Fitting an antibody to a bacterial dehydratase

A lysine stands out on the target's beta sheet, where the starting antibody meets it with both a salt bridge and backbone hydrogen bonds. The target is beta-hydroxyacyl-ACP dehydratase from Bacteroidales, and the binder is an antibody Fv. Every structure and every effect on binding described here comes from computation, not experiment.

The target sequence is: MPEIERLIPQRAPVLLVDRLLRASAEEGETCYTVAADGFFIDDEGCLAETGLLEHIAQSASALAGWRALQDGALHPPLGFIGEVKKFCCYARPAAGSVLHTVVRLTAEADGVWLMEGETRSGQVVLASTRLKVAVRSND

The starting design is: VH: QVQLVQSGAEVKKPGASVKVSCKASGYNFTDYSMHWVRQAPGQGLEWMGYINPKPGELKYNEKFKGKATMTSDTSASTAYMELSSLRSDDTAVYYCARPAKEGDSVLEYWGQGTTVTVSS VL: DIVMTQSPSTLSASVGDRVTITCKASQSIADELAWYQQKPGKAPKLLISDADDLQSGVPSRFSGSGSGTEFTLTISSLQPDDFATYFCQQHLILTYTFGQGTKLEIK

Structure prediction before any mutation:
Amino acid sequence: MPEIERLIPQRAPVLLVDRLLRASAEEGETCYTVAADGFFIDDEGCLAETGLLEHIAQSASALAGWRALQDGALHPPLGFIGEVKKFCCYARPAAGSVLHTVVRLTAEADGVWLMEGETRSGQVVLASTRLKVAVRSND
Amino acid sequence: QVQLVQSGAEVKKPGASVKVSCKASGYNFTDYSMHWVRQAPGQGLEWMGYINPKPGELKYNEKFKGKATMTSDTSASTAYMELSSLRSDDTAVYYCARPAKEGDSVLEYWGQGTTVTVSS
Amino acid sequence: DIVMTQSPSTLSASVGDRVTITCKASQSIADELAWYQQKPGKAPKLLISDADDLQSGVPSRFSGSGSGTEFTLTISSLQPDDFATYFCQQHLILTYTFGQGTKLEIK
């Protein structure tokens, strides 16, 4: 697997994905350890809901970046979030929690990706969402 | 309470132009795109395009490029659509519509429609 | 463009009937489909988004189902107020396209 910096443009302190663990044309899995001093940490020491959403979005972008590299792209593609739907946050993880996120492509047309994402810590589901992302080449 | 109020019916001759207005109230006008939808007599609905007032972004259905011009006046909370070089097949009801949520693609709030009739 | 095809074009039914209206997309749109109701002389009214999400204030006798390329709108027990034309709309990509409409006539 390529390093995350090859797959998405975000960098510290707003980088919320450590690694892409596996990928196929339609599915990817990422991991992330919640940083205690991160931009999205709330007053209770937990990753805020907006941070969970951003983590899922970056996980979707990582799959898009991986697919682009498989197709010979020189730079990570530009991803634009068009819509967020059905976002549910069941729990906010504390700093130090290890997150695993699965993203799945459910439809693709004319550079638009409809994706589903689900984030877990251990076996506990923390959040899920749907994303509509416009993906454009950056070459 | 979100409300979209459109200008009244227009009767025009071929070759003329018409400008339809859509005054919005009950929300912050610059937070949402405004869409235009056409319905010819006895026909279905056709999406014409949208304007996003805050960034000034415009998207047109390719079918209506060069025919329709969408603008907005944020100080008046009003969207406009101008149709140029009118032909008889431009006779239709024209609706403005706003999405349910910012960035959403489904149209929850609709104006009452403006009938434009083009006849000799 | 994604072509949306509705069937039937016209449907006659009696009060109390269960009716279904079908919408087919020319390619997969997952669940990115909306249903609208339009009464004569009035603007369309949004009934359902995302194939099966009923809008607030819409009677529970309306339901939607489907994914991919085939979708249905169902009215479980037809009421007089349900006489209208119904349109589906894909909301996956620009240009957003509508089905041609289904006119529901009360017998």

Binder residues carry H: for the heavy chain or L: for the light, while target residues have no prefix. Numbering runs sequentially along each chain. The lysine is Lys132, which forms a basic cluster with Lys85, Lys86 and Arg130. Nearby lie acidic Glu83 and a nonpolar patch of Ala107, Ala109, Val112 and Leu114. Each candidate is made from the running best, initially the starting design.

H:Pro55 has no stable contact with the target, and H:Gly103, in CDR-H3, grazes Gly82 and Glu83. Do H:P55N and H:G103K give better predicted affinity than the running best has? No, about equal, so neither is kept. The asparagine finds no partner and the lysine only grazes the same pair, which probably explains the tie.

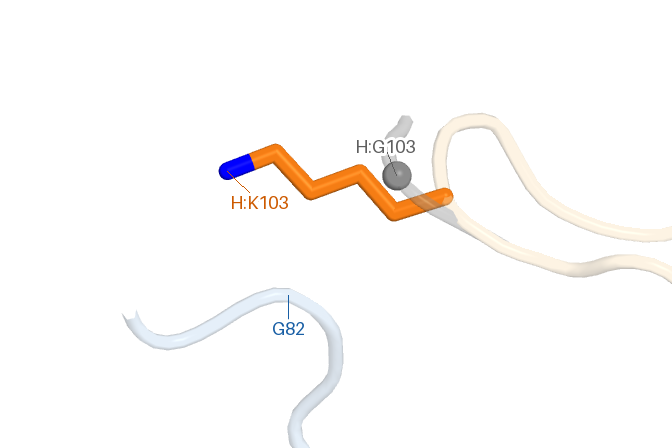
H:G103K is shown near Gly82, with the old side chain gray, the new one orange and the target blue. In every panel, a dashed line is a polar contact in that particular model; some don't hold up in repeat predictions, and the text doesn't count them.

H:Ser105 brushes Glu83 and Lys132, while L:Ile93, in CDR-L3, rests against Ala109, Asp110 and Val112. Would you expect H:S105K with L:I93F to bind less or more avidly? Less avidly, by prediction. The candidate cannot be placed reliably on the target. The ring may crowd the patch, or the new lysine may repel Lys132.

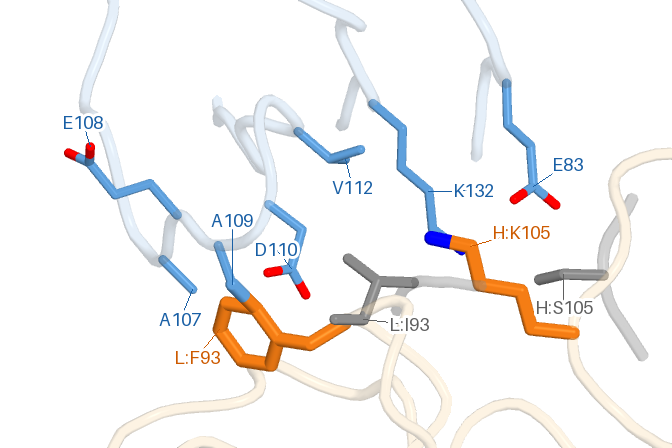
L:I93F and H:S105K are shown with Glu83, Ala109, Asp110, Val112 and Lys132.

H:Asp104 sits close to the like charge of Glu83, and L:Leu94 makes no lasting contact. Is the candidate with H:D104T and L:L94D predicted to be the better binder? Yes, and it becomes the running best. H:Thr104 lightly touches Glu83 and Lys132, L:Asp94 has no steady partner, and L:Glu32 loses its salt bridge to Arg130. Relief of repulsion is a tempting explanation, but the contacts do not establish it, and either mutation could be responsible.

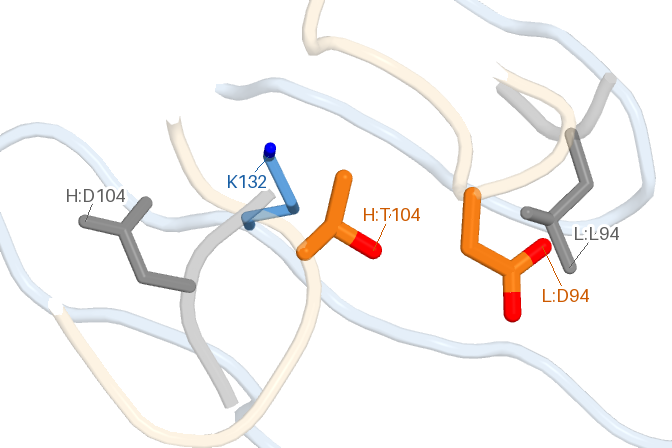
H:D104T and L:L94D are shown with Lys132, the old binder overlaid on the new pose.

L:Glu32, in CDR-L1, bridges to Lys85 and Lys132 and leans on Leu114, despite lying near Glu83. L:Leu92 covers Ala107 and Leu114, and its backbone hydrogen bonds to Lys132. Are L:E32D and L:L92F together deleterious to predicted binding? Yes, severely. No dependable pose emerges. Aspartate keeps the charge but is one carbon shorter, so it may fall short of the lysines, while phenylalanine may fit the patch poorly.

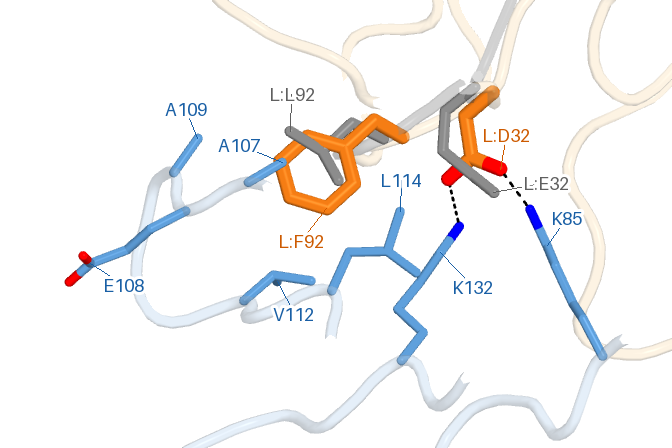
L:L92F and L:E32D are shown with Lys85, Ala107, Leu114 and Lys132.

H:Thr104 skims Glu83 and Lys132, and L:His91 makes a backbone hydrogen bond to Lys132. Do H:T104H and L:H91Y improve the computed affinity? No, it is poorer. L:Tyr91 keeps the bond, which needs no particular side chain, and H:His104 skims only Glu83. These small differences do not explain the loss.

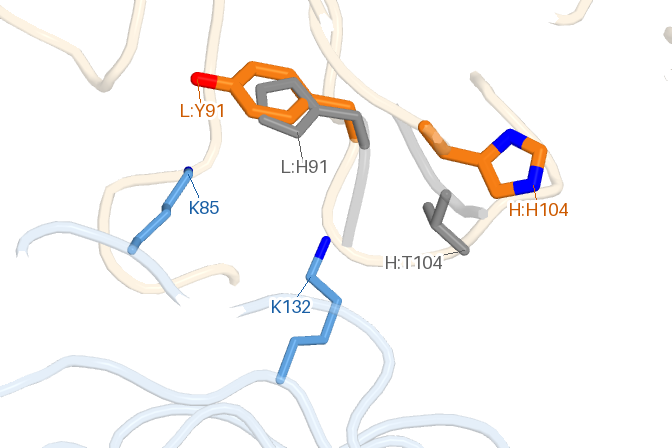
L:H91Y and H:T104H are shown with Lys85 and Lys132.

L:Asp31 forms salt bridges with Lys86 and Arg130, as L:Glu32 does with Lys85 and Lys132. Can you tell whether L:D31T with L:E32D binds less or more avidly? Far less avidly, the prediction says, and its placement is uncertain. Removing one acid and shortening its neighbor probably weakens the hold on the basic cluster.

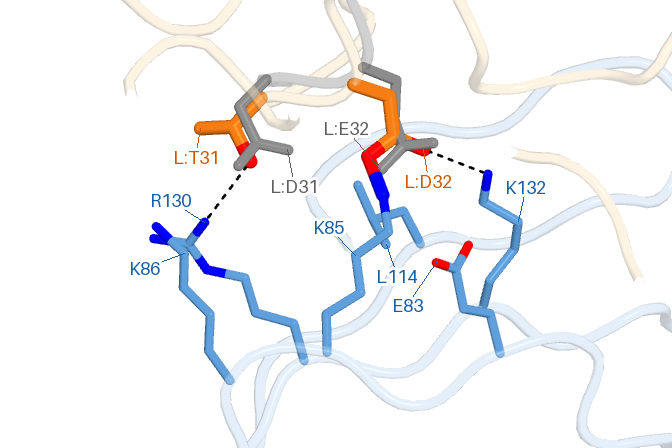
L:E32D and L:D31T are shown with Lys85, Lys86, Arg130 and Lys132.

Neither H:Glu102 nor L:Leu33 touches the target consistently. Is the candidate with H:E102T and L:L33V predicted to be the better binder? No, it is comparable, and the running best stays. The new residues also remain out of contact. Elsewhere, H:Thr104 gains a hydrogen bond to Lys132 and L:Glu32 regains Arg130, so added contacts need not mean a better design.

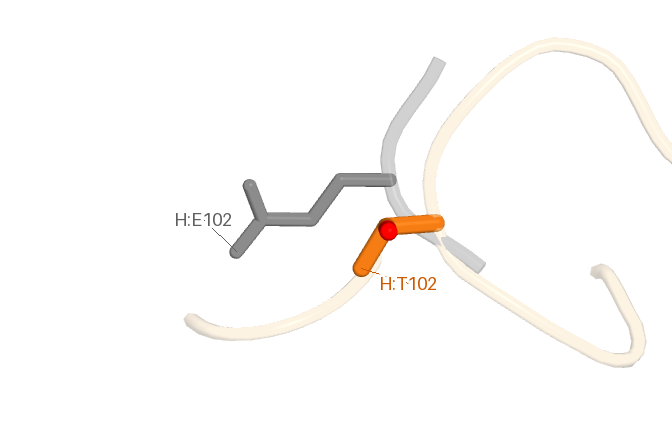
H:E102T is shown with no target residue near enough to draw.

H:Thr104 lies at the fringe of Glu83 and Lys132, and L:Ile93 sits on Ala109, Asp110 and Val112. Is H:T104E with L:I93V deleterious to modelled binding? No, it is neutral, and is not carried forward. Valine retains Ala109 and Val112, apparently enough packing, and L:Glu32 regains Arg130. H:Glu104 puts an acid beside Glu83 again at no net cost, which cautions against crediting the earlier gain to charge relief.

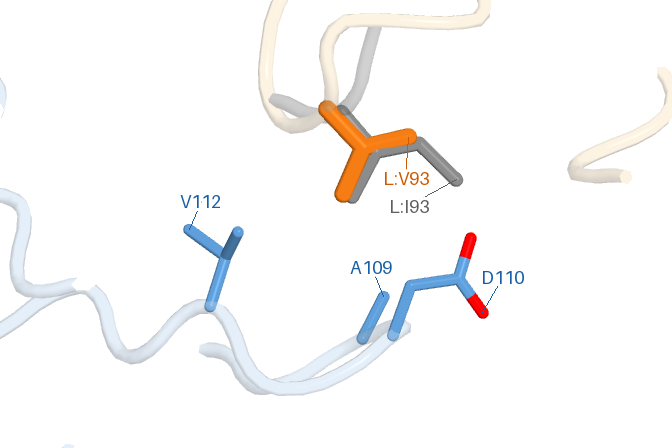
L:I93V is shown with Ala109, Asp110 and Val112.

L:Ser28 hydrogen bonds to the backbone of Thr106, while L:Ile93 meets Ala109, Asp110 and Val112. Do L:S28T and L:I93F give better predicted affinity? No, far poorer, with no trustworthy pose. Both candidates carrying L:Phe93 lose, which suggests that the ring is too bulky here, although neither tests it alone.

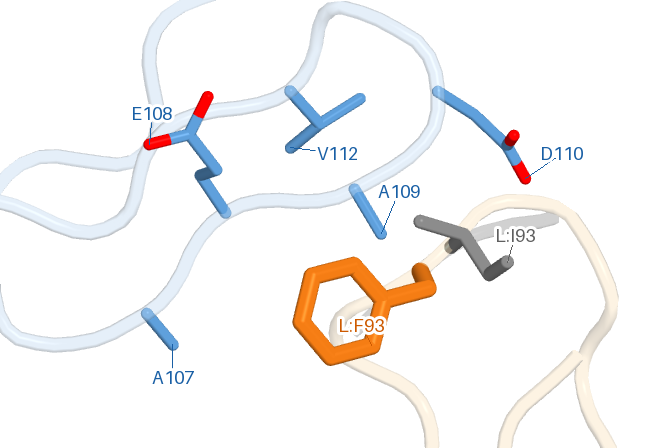
L:I93F is shown with Ala107, Glu108, Ala109, Asp110 and Val112.

L:Leu92 and L:Ile93 together cover the nonpolar patch. Would you say L:L92N with L:I93L binds less or more avidly than the running best? Much less avidly, as computed, and no clear binding arrangement is found. Polar asparagine is probably a poor partner for Ala107 and Leu114, and leucine branches differently from isoleucine, which may spoil the fit next door.

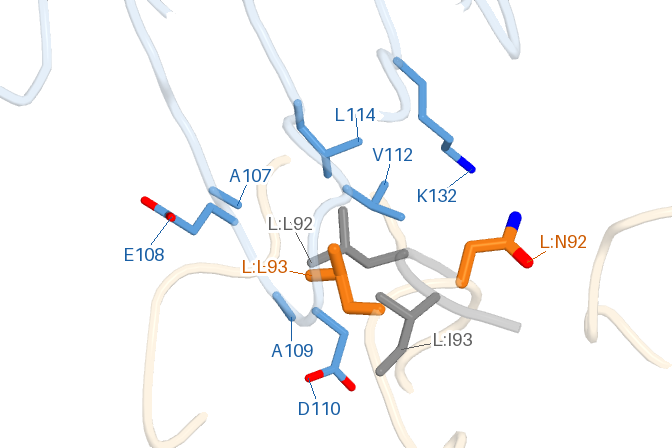
L:L92N and L:I93L are shown with Ala107, Ala109, Val112, Leu114 and Lys132.

L:Ile29 just reaches Ala107 and Leu114, while L:Glu32 engages Lys85, Lys132 and Leu114. Is the candidate with L:I29L and L:E32L predicted to be the better binder? No, it is predicted worse. L:Leu29 keeps its faint contacts. L:Leu32 still lies against Leu114 but cannot form salt bridges, and L:Leu92 loses its own packing there. The missing charge is a likely cause.

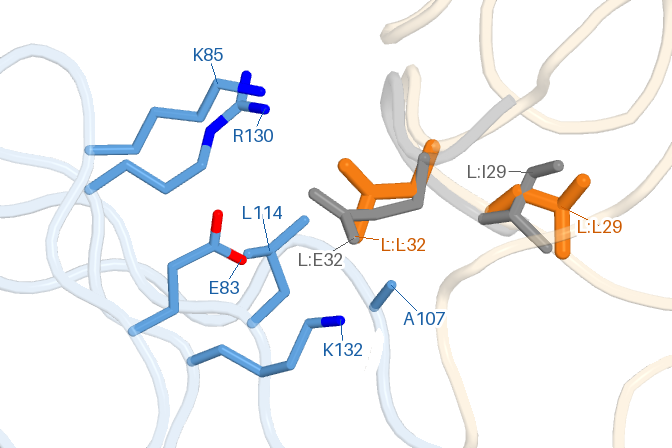
L:E32L and L:I29L are shown with Lys85, Ala107, Leu114, Arg130 and Lys132.

L:Gln27 hydrogen bonds to the backbone of Glu108, and L:Asp50, in CDR-L2, lies against Lys85 in a salt bridge. Are L:Q27N and L:D50Q deleterious to predicted binding? Yes, they are as a pair. The shorter L:Asn27 loses contact, and L:Gln50 offers Lys85 only a hydrogen bond. Either loss could matter, even though L:Glu32 regains Arg130.

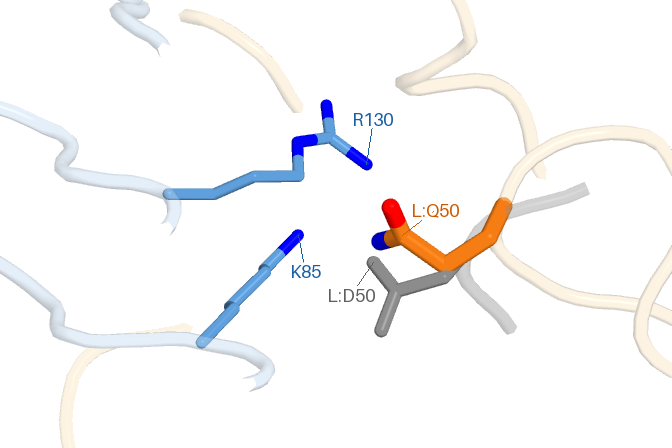
L:D50Q is shown with Lys85 and Arg130.

L:Glu32 pairs with Lys85 and Lys132, and L:Ile93 nestles against Ala109, Asp110 and Val112. Do L:E32Y and L:I93H raise the computed affinity? No, it falls sharply, and the pose is unresolved. Rings replace both an acid and a branched aliphatic side chain, plausibly disturbing charge pairing and packing at once.

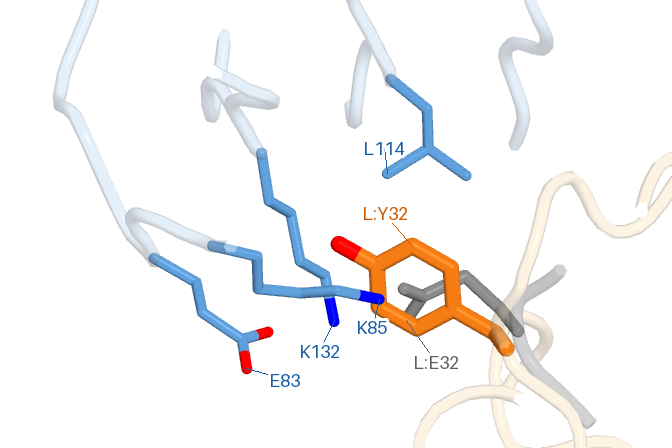
L:E32Y is shown with Glu83, Lys85, Leu114 and Lys132.

In the running best, neither H:Gly103 nor L:Tyr96 holds a stable contact. Do you expect H:G103K with L:Y96V to bind less or more avidly? Far more avidly, by prediction, and this becomes the running best. H:Lys103 hydrogen bonds to the backbone of Ile81 and lies along Gly82 and Glu83, whose charge should suit it. L:Val96 has no steady contact, and L:Glu32 regains Arg130. The same lysine brings no gain alongside H:P55N, so its fit may depend on L:Y96V or on the inherited H:D104T and L:L94D.

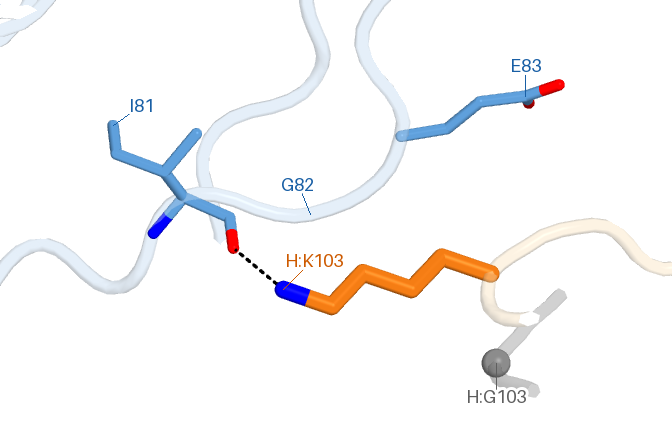
H:G103K is shown with Ile81, Gly82 and Glu83.

L:Ala30 brushes Thr106, Ala107, Leu114 and Arg130, and L:Asp50 pairs with Lys85. Is the candidate with L:A30V and L:D50W predicted to be the better binder? No, it is predicted worse. Valine presses on Thr106 and Leu114, tryptophan spreads over Glu83, Lys85 and Arg130, and H:Lys59 gains a salt bridge to Asp110. However, Lys85 loses its bridges to both L:Asp50 and L:Glu32, and the latter also leaves Leu114. The added packing seems not to repay those losses.

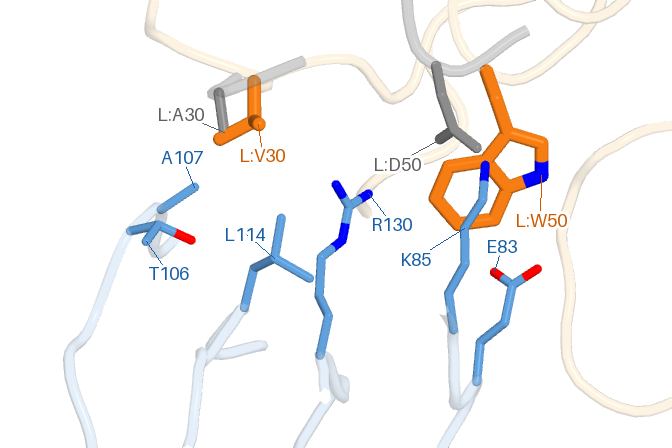
L:A30V and L:D50W are shown with Glu83, Lys85, Thr106, Leu114 and Arg130.

The best design overall carries H:G103K, H:D104T, L:L94D and L:Y96V. It is predicted to bind far better than the start, with moderate confidence in the modelled interface.

Its sequence is: VH: QVQLVQSGAEVKKPGASVKVSCKASGYNFTDYSMHWVRQAPGQGLEWMGYINPKPGELKYNEKFKGKATMTSDTSASTAYMELSSLRSDDTAVYYCARPAKEKTSVLEYWGQGTTVTVSS VL: DIVMTQSPSTLSASVGDRVTITCKASQSIADELAWYQQKPGKAPKLLISDADDLQSGVPSRFSGSGSGTEFTLTISSLQPDDFATYFCQQHLIDTVTFGQGTKLEIK

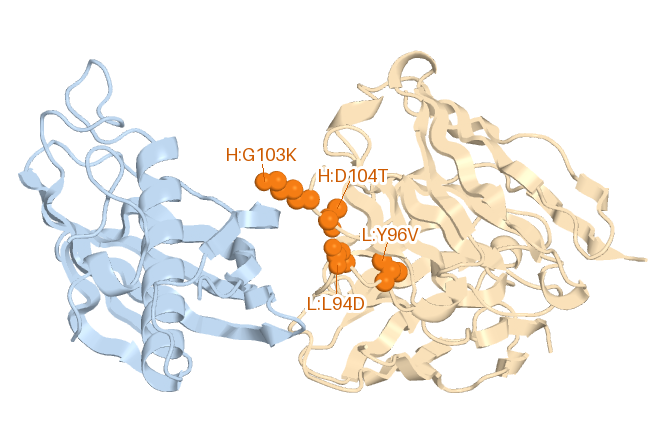
The final complex is shown with the target pale blue, the binder pale orange and the side chains changed from the start as orange spheres.

What, then, does this target want? Since mutations come in pairs, the lessons for single positions are inferences. The predictions favor the acids L:Asp31, L:Glu32 and L:Asp50 facing the basic cluster, with the full reach of glutamate at L:32. They favor aliphatic L:Leu92 and L:Ile93 on the nonpolar patch, with valine apparently tolerated at L:93. Hydrogen bonds complete the light chain's hold, from the backbones of L:His91 and L:Leu92 to Lys132 and from L:Gln27 to the backbone of Glu108. On the heavy chain they favor H:Lys103 along Ile81 to Glu83, in company with the other retained mutations. They disfavor shortening or neutralizing those acids, trading salt bridges for bulk, and placing rings or polar side chains at L:92 and L:93.